# Minibinder Substitutions against a Bacillales Polyketide Cyclase

The target was a Bacillales protein annotated as polyketide cyclase / dehydrase and lipid transport.

Target sequence: MLTWHKEITIPAPIETIWNLFDLDHIQRIMPNIVEHKPLEIKEGVVGSTYQQTYKEGKRTQTYIVTDIEYENTTHKKHNKIEFTLAKLFKIQAGFTLIKVDEHTTRFIYTGQNEGVSLMGRIFAKLGSQKQNEKVVNDFVELVRTEALKDATKVV

Starting binder: DDDDDEDEVADFVAALADGSASSEEYRLVRMAIRYARHSDFTPRERRAIALLRTLYYSLVSSQ

All structures and effects on binding were computed, and none has been tested by experiment.

## The target's strands and the end of its helix

With Glu25Ile and Asp40Lys applied in the first round, binding was predicted to be enhanced. In the binder's second helix, Ile25 placed a hydrocarbon side chain near target Leu88 and Phe89, though it only grazed them. Loop residue Lys40 kept the main-chain hydrogen bond to target Lys125, and its longer side chain also packed against that residue and bonded to its backbone. Either change may have helped, and the pair became the baseline.

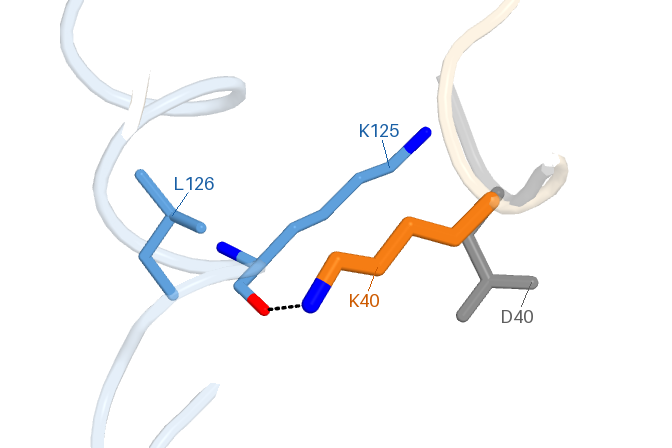
Asp40Lys beside target Lys125 and Leu126, with the old side chain gray, the new one orange and target residues blue. These views use one predicted model apiece and draw its polar contacts as dashes; the description keeps to bonds found in a majority of the models.

Ser20Arg, Arg46Lys and Ser58Arg rendered the binder neither more nor less potent in the model. Loop residue Arg20, like the serine, only brushed target Arg59 and Thr60, while positions 46 and 58 in the third helix made no steady contact before or after. The baseline was kept.

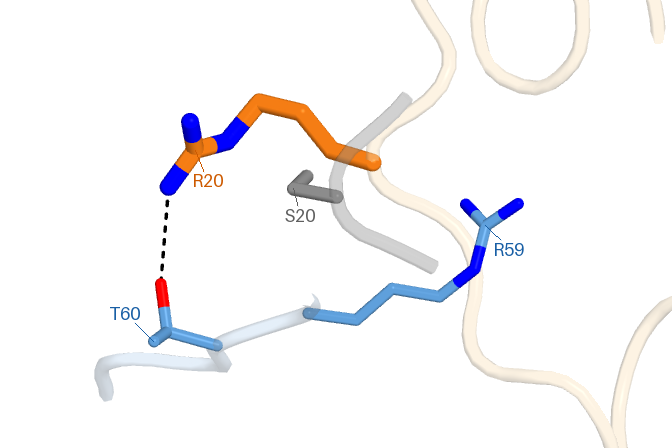
Ser20Arg near target Arg59 and Thr60.

The predicted affinity of the Ser22Asn, Met31Phe and Leu52Gln variant decreased sharply. No reliable placement emerged for it. Ser22 had been peripheral, but binder Met31 and Leu52 had rested on target Leu126 and Met119, so a rigid ring or a polar amide may have disturbed these nonpolar contacts.

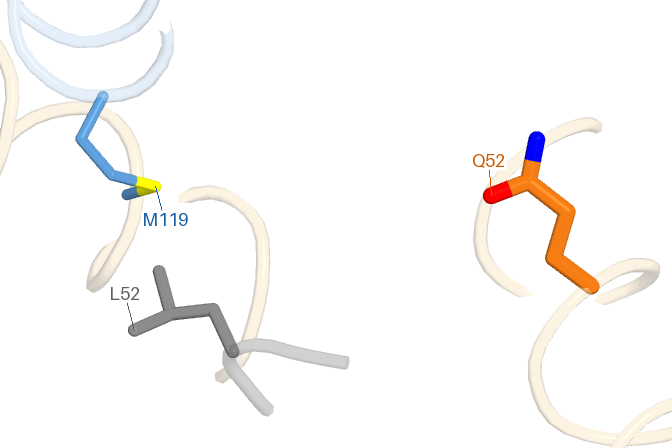
Leu52Gln, overlaid on the earlier pose, near target Met119.

With Asp11Glu, Ala15Phe and Ser20Gln applied, modeled binding was enhanced. In the first helix, Glu11 formed a salt bridge with target Lys87 and Phe15 packed against target Ala86, where neither shorter predecessor had held a contact. Gln20 lay against target Arg59 and hydrogen-bonded to the backbone and side chain of target Thr60. Added reach plausibly helped at each site, and all three substitutions were carried forward.

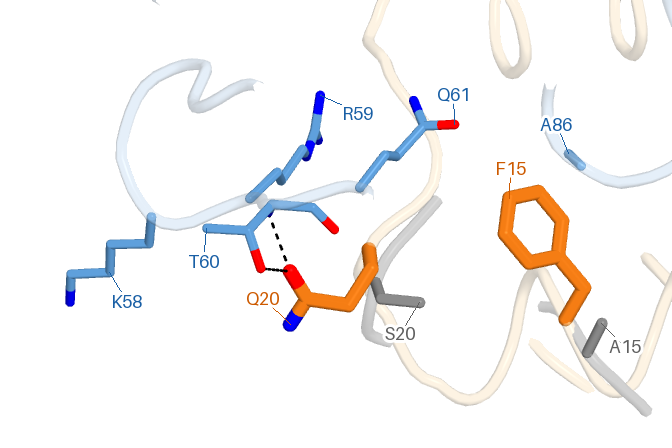
Ser20Gln and Ala15Phe with target Lys58, Arg59, Thr60, Gln61 and Ala86.

## The target's helix and neighboring surfaces

Glu8Ile, Ile25Lys and Arg27Thr rendered the binder far less potent in the prediction. The complex could not be modeled with confidence. Binder Glu8 had hydrogen-bonded to target Ser117 and the backbone of Leu118 and Met119, where exposed amide groups at the start of a helix typically welcome a carboxylate. Isoleucine could not do this. Lys25 also brought charge to a nonpolar site, whereas binder Arg27 had contributed little contact.

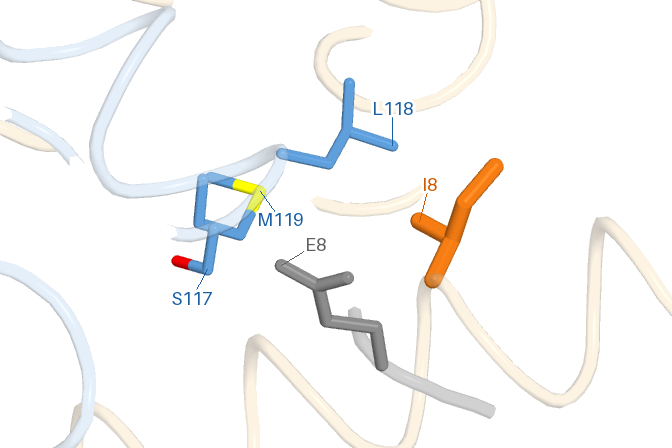
Glu8Ile, overlaid on the earlier pose, beside target Ser117, Leu118 and Met119.

The computed affinity of the Val9Phe, Ala21Tyr and Lys40Glu variant fell steeply. Phe9 gained packing on target Met119, but its neighbor Glu8 lost its bonds to target Ser117 and Met119, suggesting that the ring displaced it. Tyr21 barely engaged the target. Glu40 retained only the main-chain bond to target Lys125, since a carboxylate cannot donate a hydrogen bond as lysine does.

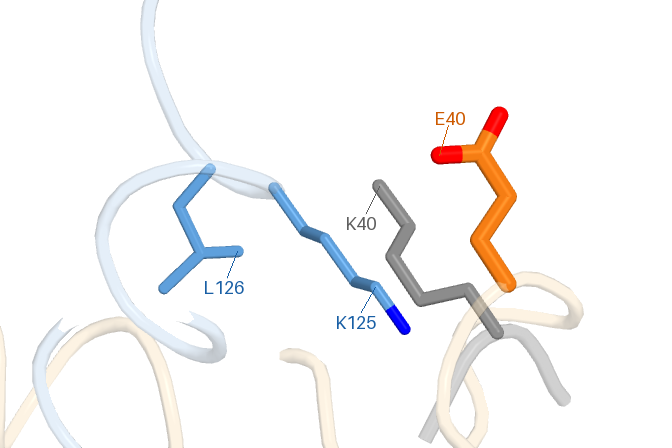
Lys40Glu beside target Lys125 and Leu126.

With Ala21Ile, Ile25Met and Arg44Pro applied, binding was presumably much reduced. Met25 packed well against target Leu88, Phe89 and Phe123, and Pro44 removed a positive charge near target Arg121. However, Ile21 added no firm contact, and binder Gln20 lost its bonds to target Thr60. Proline may also have distorted the binder's third helix.

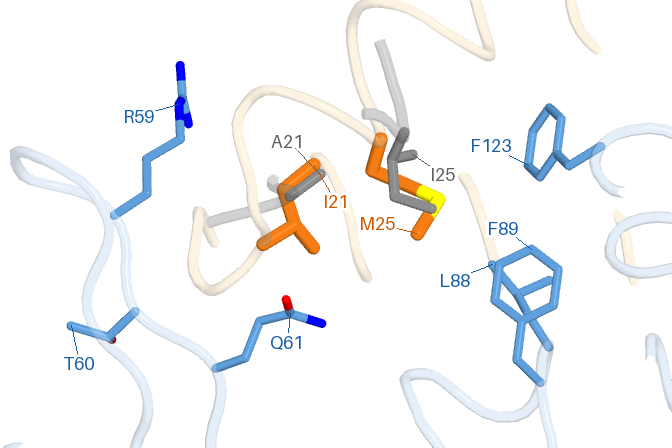
Ile25Met and Ala21Ile with target Arg59, Thr60, Gln61, Leu88, Phe89 and Phe123.

Glu8Leu and Glu45Asp rendered the binder far less potent by prediction. No dependable pose was found. Leucine could not supply the hydrogen bonds of Glu8, and the shorter Asp45 may have been unable to reproduce glutamate's packing on target Ile122 and salt bridge with target Lys125.

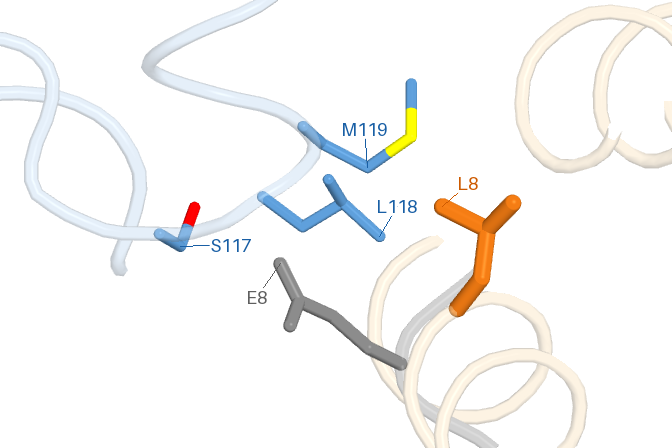
Glu8Leu, overlaid on the earlier pose, beside target Ser117, Leu118 and Met119.

The expected affinity of the Val29Tyr and Ala32Phe variant decreased greatly. Its position on the target was uncertain. In the binder's second helix, Val29 had packed on target Phe123, and Ala32 had skimmed target Ile122, Phe123 and Leu126. Two aromatic rings probably exceeded the available space.

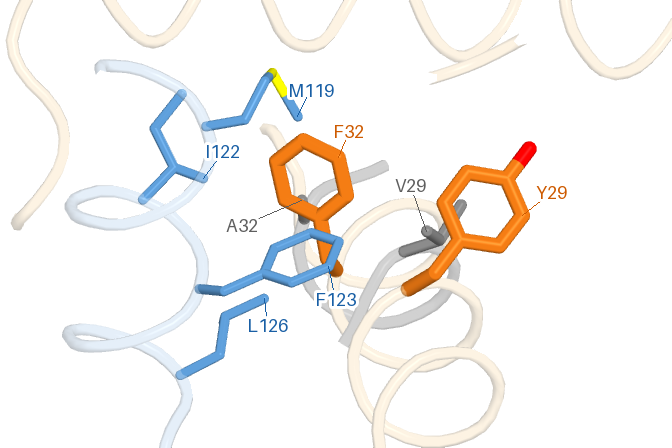
Ala32Phe and Val29Tyr with target Met119, Ile122, Phe123 and Leu126.

With Glu11Ser, Phe12Tyr and Gln20Ile applied, predicted binding was greatly reduced. Ser11 gave up the salt bridge to target Lys87, and Ile20 the hydrogen bonds to target Thr60. Binder Phe12 had nestled among target Leu88, Met119 and Phe123, but tyrosine no longer packed on the methionine. The three effects could not be separated.

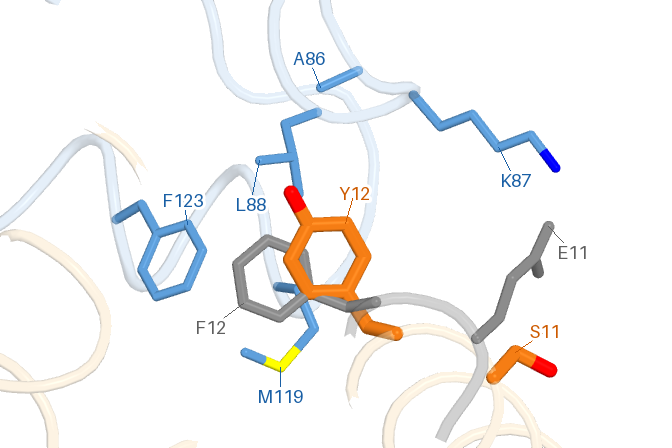
Phe12Tyr and Glu11Ser with target Ala86, Lys87, Leu88, Met119 and Phe123.

Asp1Ser, Tyr26Leu and Met31Leu rendered the binder more potent in the model. The contacts did not clearly explain why. Position 1 stayed clear of the target, Leu26 largely gave up the tyrosine's packing on target Arg59, and Leu31 rested on target Leu126 as methionine had. Elsewhere, binder Ile25 settled onto target Leu88, while binder Leu52 left target Met119. This variant became the baseline.

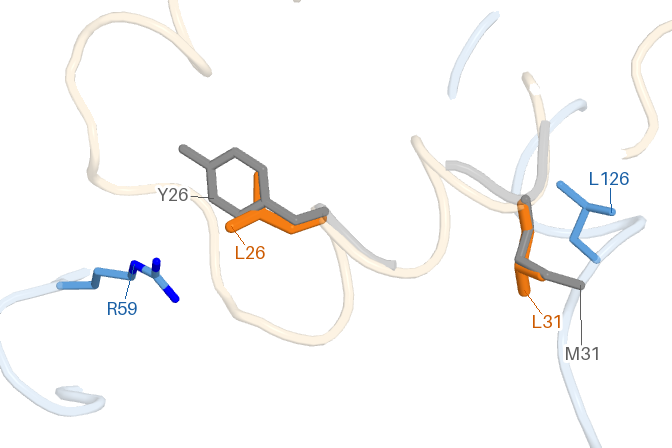
Met31Leu and Tyr26Leu with target Arg59 and Leu126.

## Polar contacts at the rim

The modeled affinity of the Ser22Asn, Tyr35Met and Glu45Lys variant decreased. Asn22 gained a hydrogen bond to target Gln61, and Met35 gained packing on target Leu126. Lys45, however, replaced the salt bridge to target Lys125 with adjacent like charges, a plausible cause of the decline. Binder Lys40 also lost its main-chain bond to that lysine, and binder Gln20 its bonds to target Thr60.

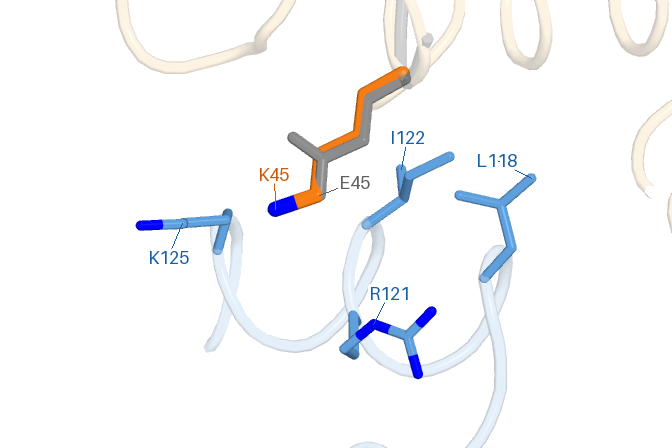
Glu45Lys with target Leu118, Arg121, Ile122 and Lys125.

With Gln20Glu and Ser23Arg applied, binding was presumably reduced. Arg23, early in the second helix, formed a salt bridge with target Glu56 but lost the serine's main-chain and side-chain hydrogen bonds to it. Glu20 did not bond to target Thr60, perhaps because it lacked glutamine's amide donor. The new ion pair apparently did not compensate.

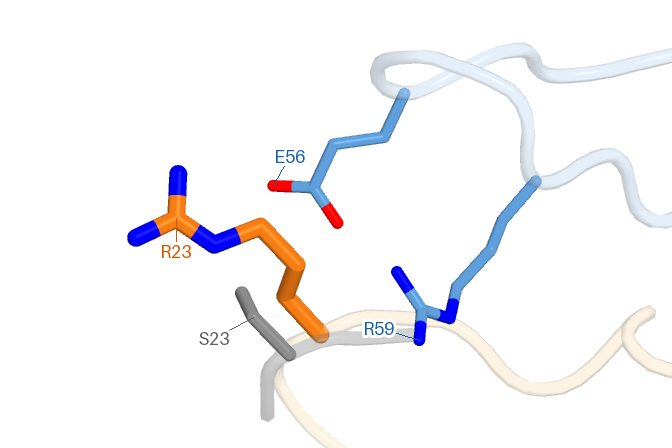
Ser23Arg beside target Glu56 and Arg59.

Glu8Leu, Glu11Ala and Glu45Gln rendered the binder far less potent in the calculation. It could not be placed reliably. Together they removed the carboxylates that had engaged the start of the target helix, target Lys87 and target Lys125, respectively.

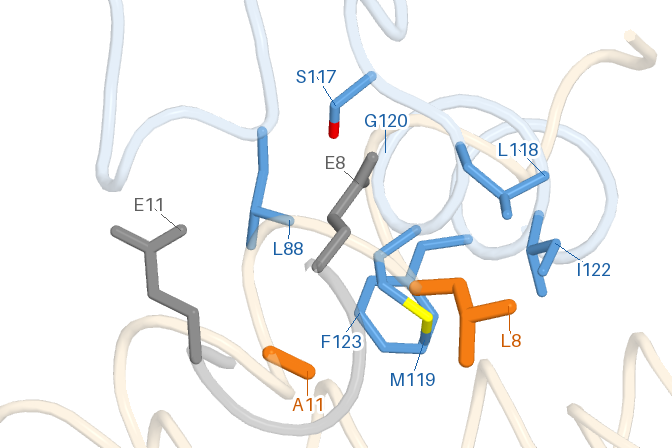
Glu8Leu and Glu11Ala, overlaid on the earlier pose, with target Leu88, Ser117, Leu118, Met119, Ile122 and Phe123.

## The nonpolar center and flanking loops

The predicted affinity of the Glu8Asp and Phe12Tyr variant dropped sharply. Asp8 kept the charge but made no steady contact, suggesting that it was too short to reach target Ser117 and the adjoining backbone. Tyr12 retained all of phenylalanine's packing partners, although its hydroxyl may have been poorly suited to their nonpolar surface.

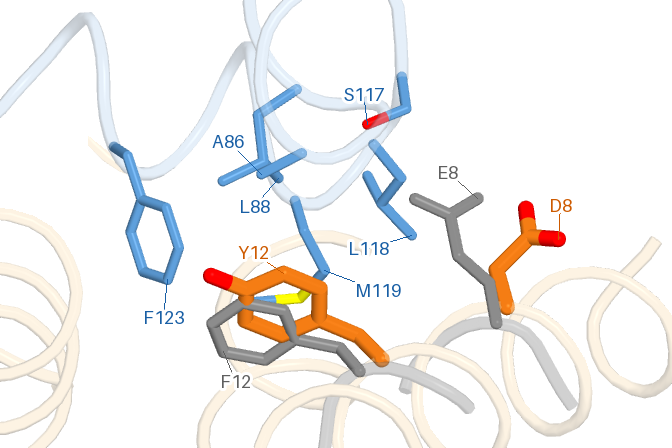
Phe12Tyr and Glu8Asp with target Ala86, Leu88, Ser117, Leu118, Met119 and Phe123.

With Phe15Ile, Leu28Lys and Val29Met applied, computed binding was reduced. Ile15 and Met29 preserved the contacts with target Ala86 and Phe123. Binder Leu28 had packed on target Phe89, Phe123 and Leu126, whereas lysine lost Phe89 and introduced a probably unwelcome charge. Binder Glu8 also lost its bonds to target Ser117 and Met119.

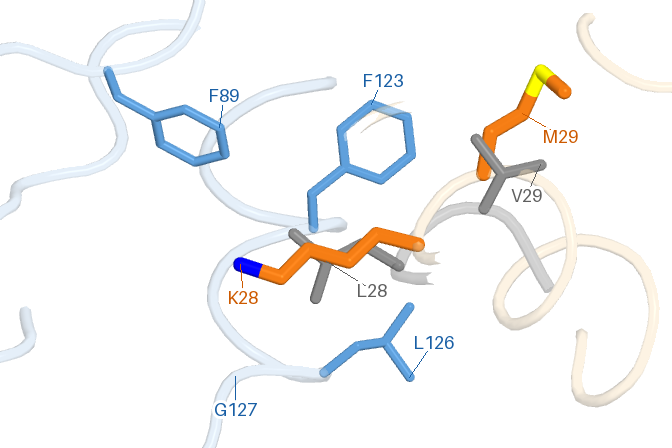
Leu28Lys and Val29Met with target Phe89, Phe123, Leu126 and Gly127.

Gln20Arg and Lys40Asn rendered the binder less potent in the model. Arg20 made none of glutamine's bonds to target Thr60, and Asn40, probably too short to reach the backbone of target Lys125, kept only its own main-chain bond. Both loops thus lost side-chain hydrogen bonds.

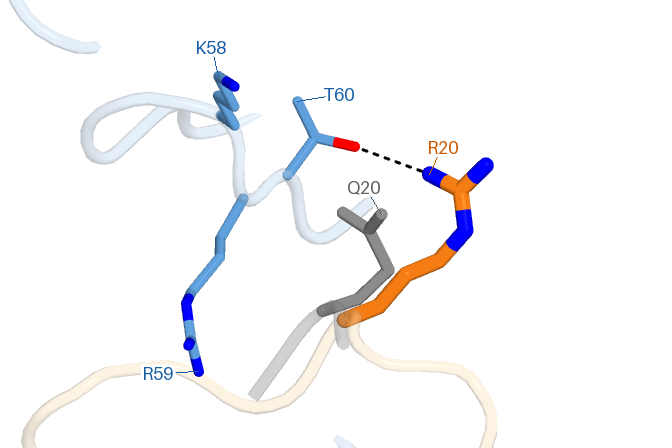
Gln20Arg near target Lys58, Arg59 and Thr60.

The expected affinity of the Phe12Tyr and Phe15Leu variant decreased greatly. Tyr12 lost target Met119, Leu15 made no steady contact, and binder Gln20 released target Thr60. Every variant carrying Tyr12 had fared much worse, which implicated the hydroxyl, although it was never tested alone.

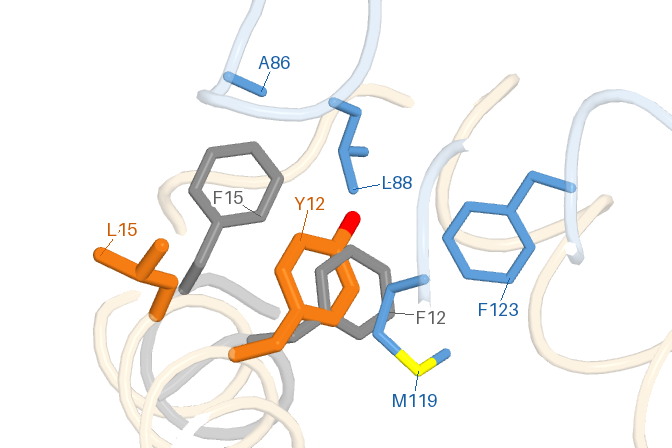
Phe12Tyr and Phe15Leu with target Ala86, Leu88, Met119 and Phe123.

With Ser23Val and Phe41Leu applied, binding was presumably much reduced. Val23 kept the main-chain bond to target Glu56 but had no hydroxyl for the side-chain bond. Loop residue Phe41 had spanned target Ile122, Lys125 and Leu126, whereas the smaller leucine reached only Lys125. Binder Gln20 and Leu28 also lost their contacts with target Thr60 and Leu126, respectively.

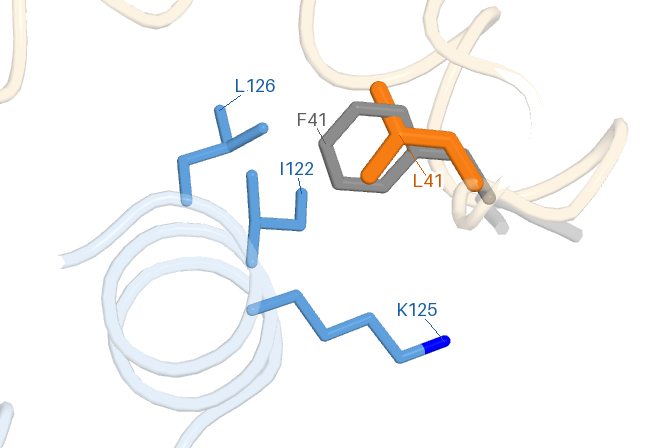
Phe41Leu with target Ile122, Lys125 and Leu126.

## The interface as a whole

The best design came from the eleventh round and was predicted to bind far better than the starting one. It carried Asp1Ser, Asp11Glu, Ala15Phe, Ser20Gln, Glu25Ile, Tyr26Leu, Met31Leu and Asp40Lys.

Final binder: SDDDDEDEVAEFVAFLADGQASSEILRLVRLAIRYARHSKFTPRERRAIALLRTLYYSLVSSQ

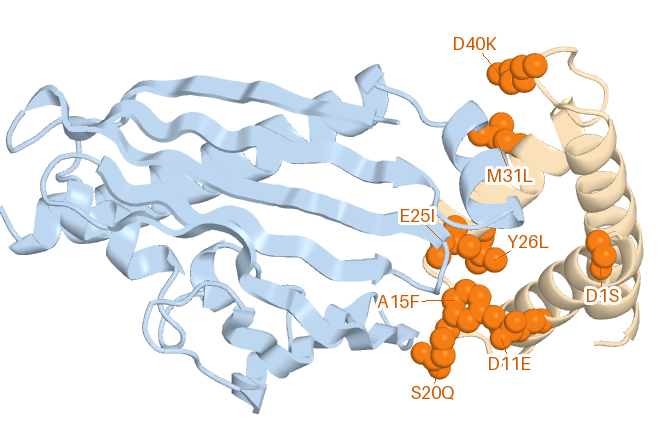
The final complex, with the target pale blue, the binder pale orange and side chains that differ from the start shown as orange spheres.

Because substitutions always came in groups, preferences at single positions remained inferences. The predictions favored a closely fitted nonpolar center. Binder Phe12, Leu28 and Phe41 covered target Leu88, Phe89, Met119, Ile122, Phe123 and Leu126, supported by compact side chains at binder positions 25, 29, 31, 32, 48 and 49, with Phe15 on target Ala86.

Around this center, they favored polar side chains of suitable reach: binder Glu8 at the start of the target helix, Glu11 and Glu45 opposite target Lys87 and Lys125, Gln20 at target Thr60, Ser23 at target Glu56, and Lys40 at the backbone of target Lys125. They disfavored replacing or shortening Glu8, adding a hydroxyl at position 12, shrinking Phe41, crowding positions 29 and 32 with rings, and placing positive charge at 28 or 45.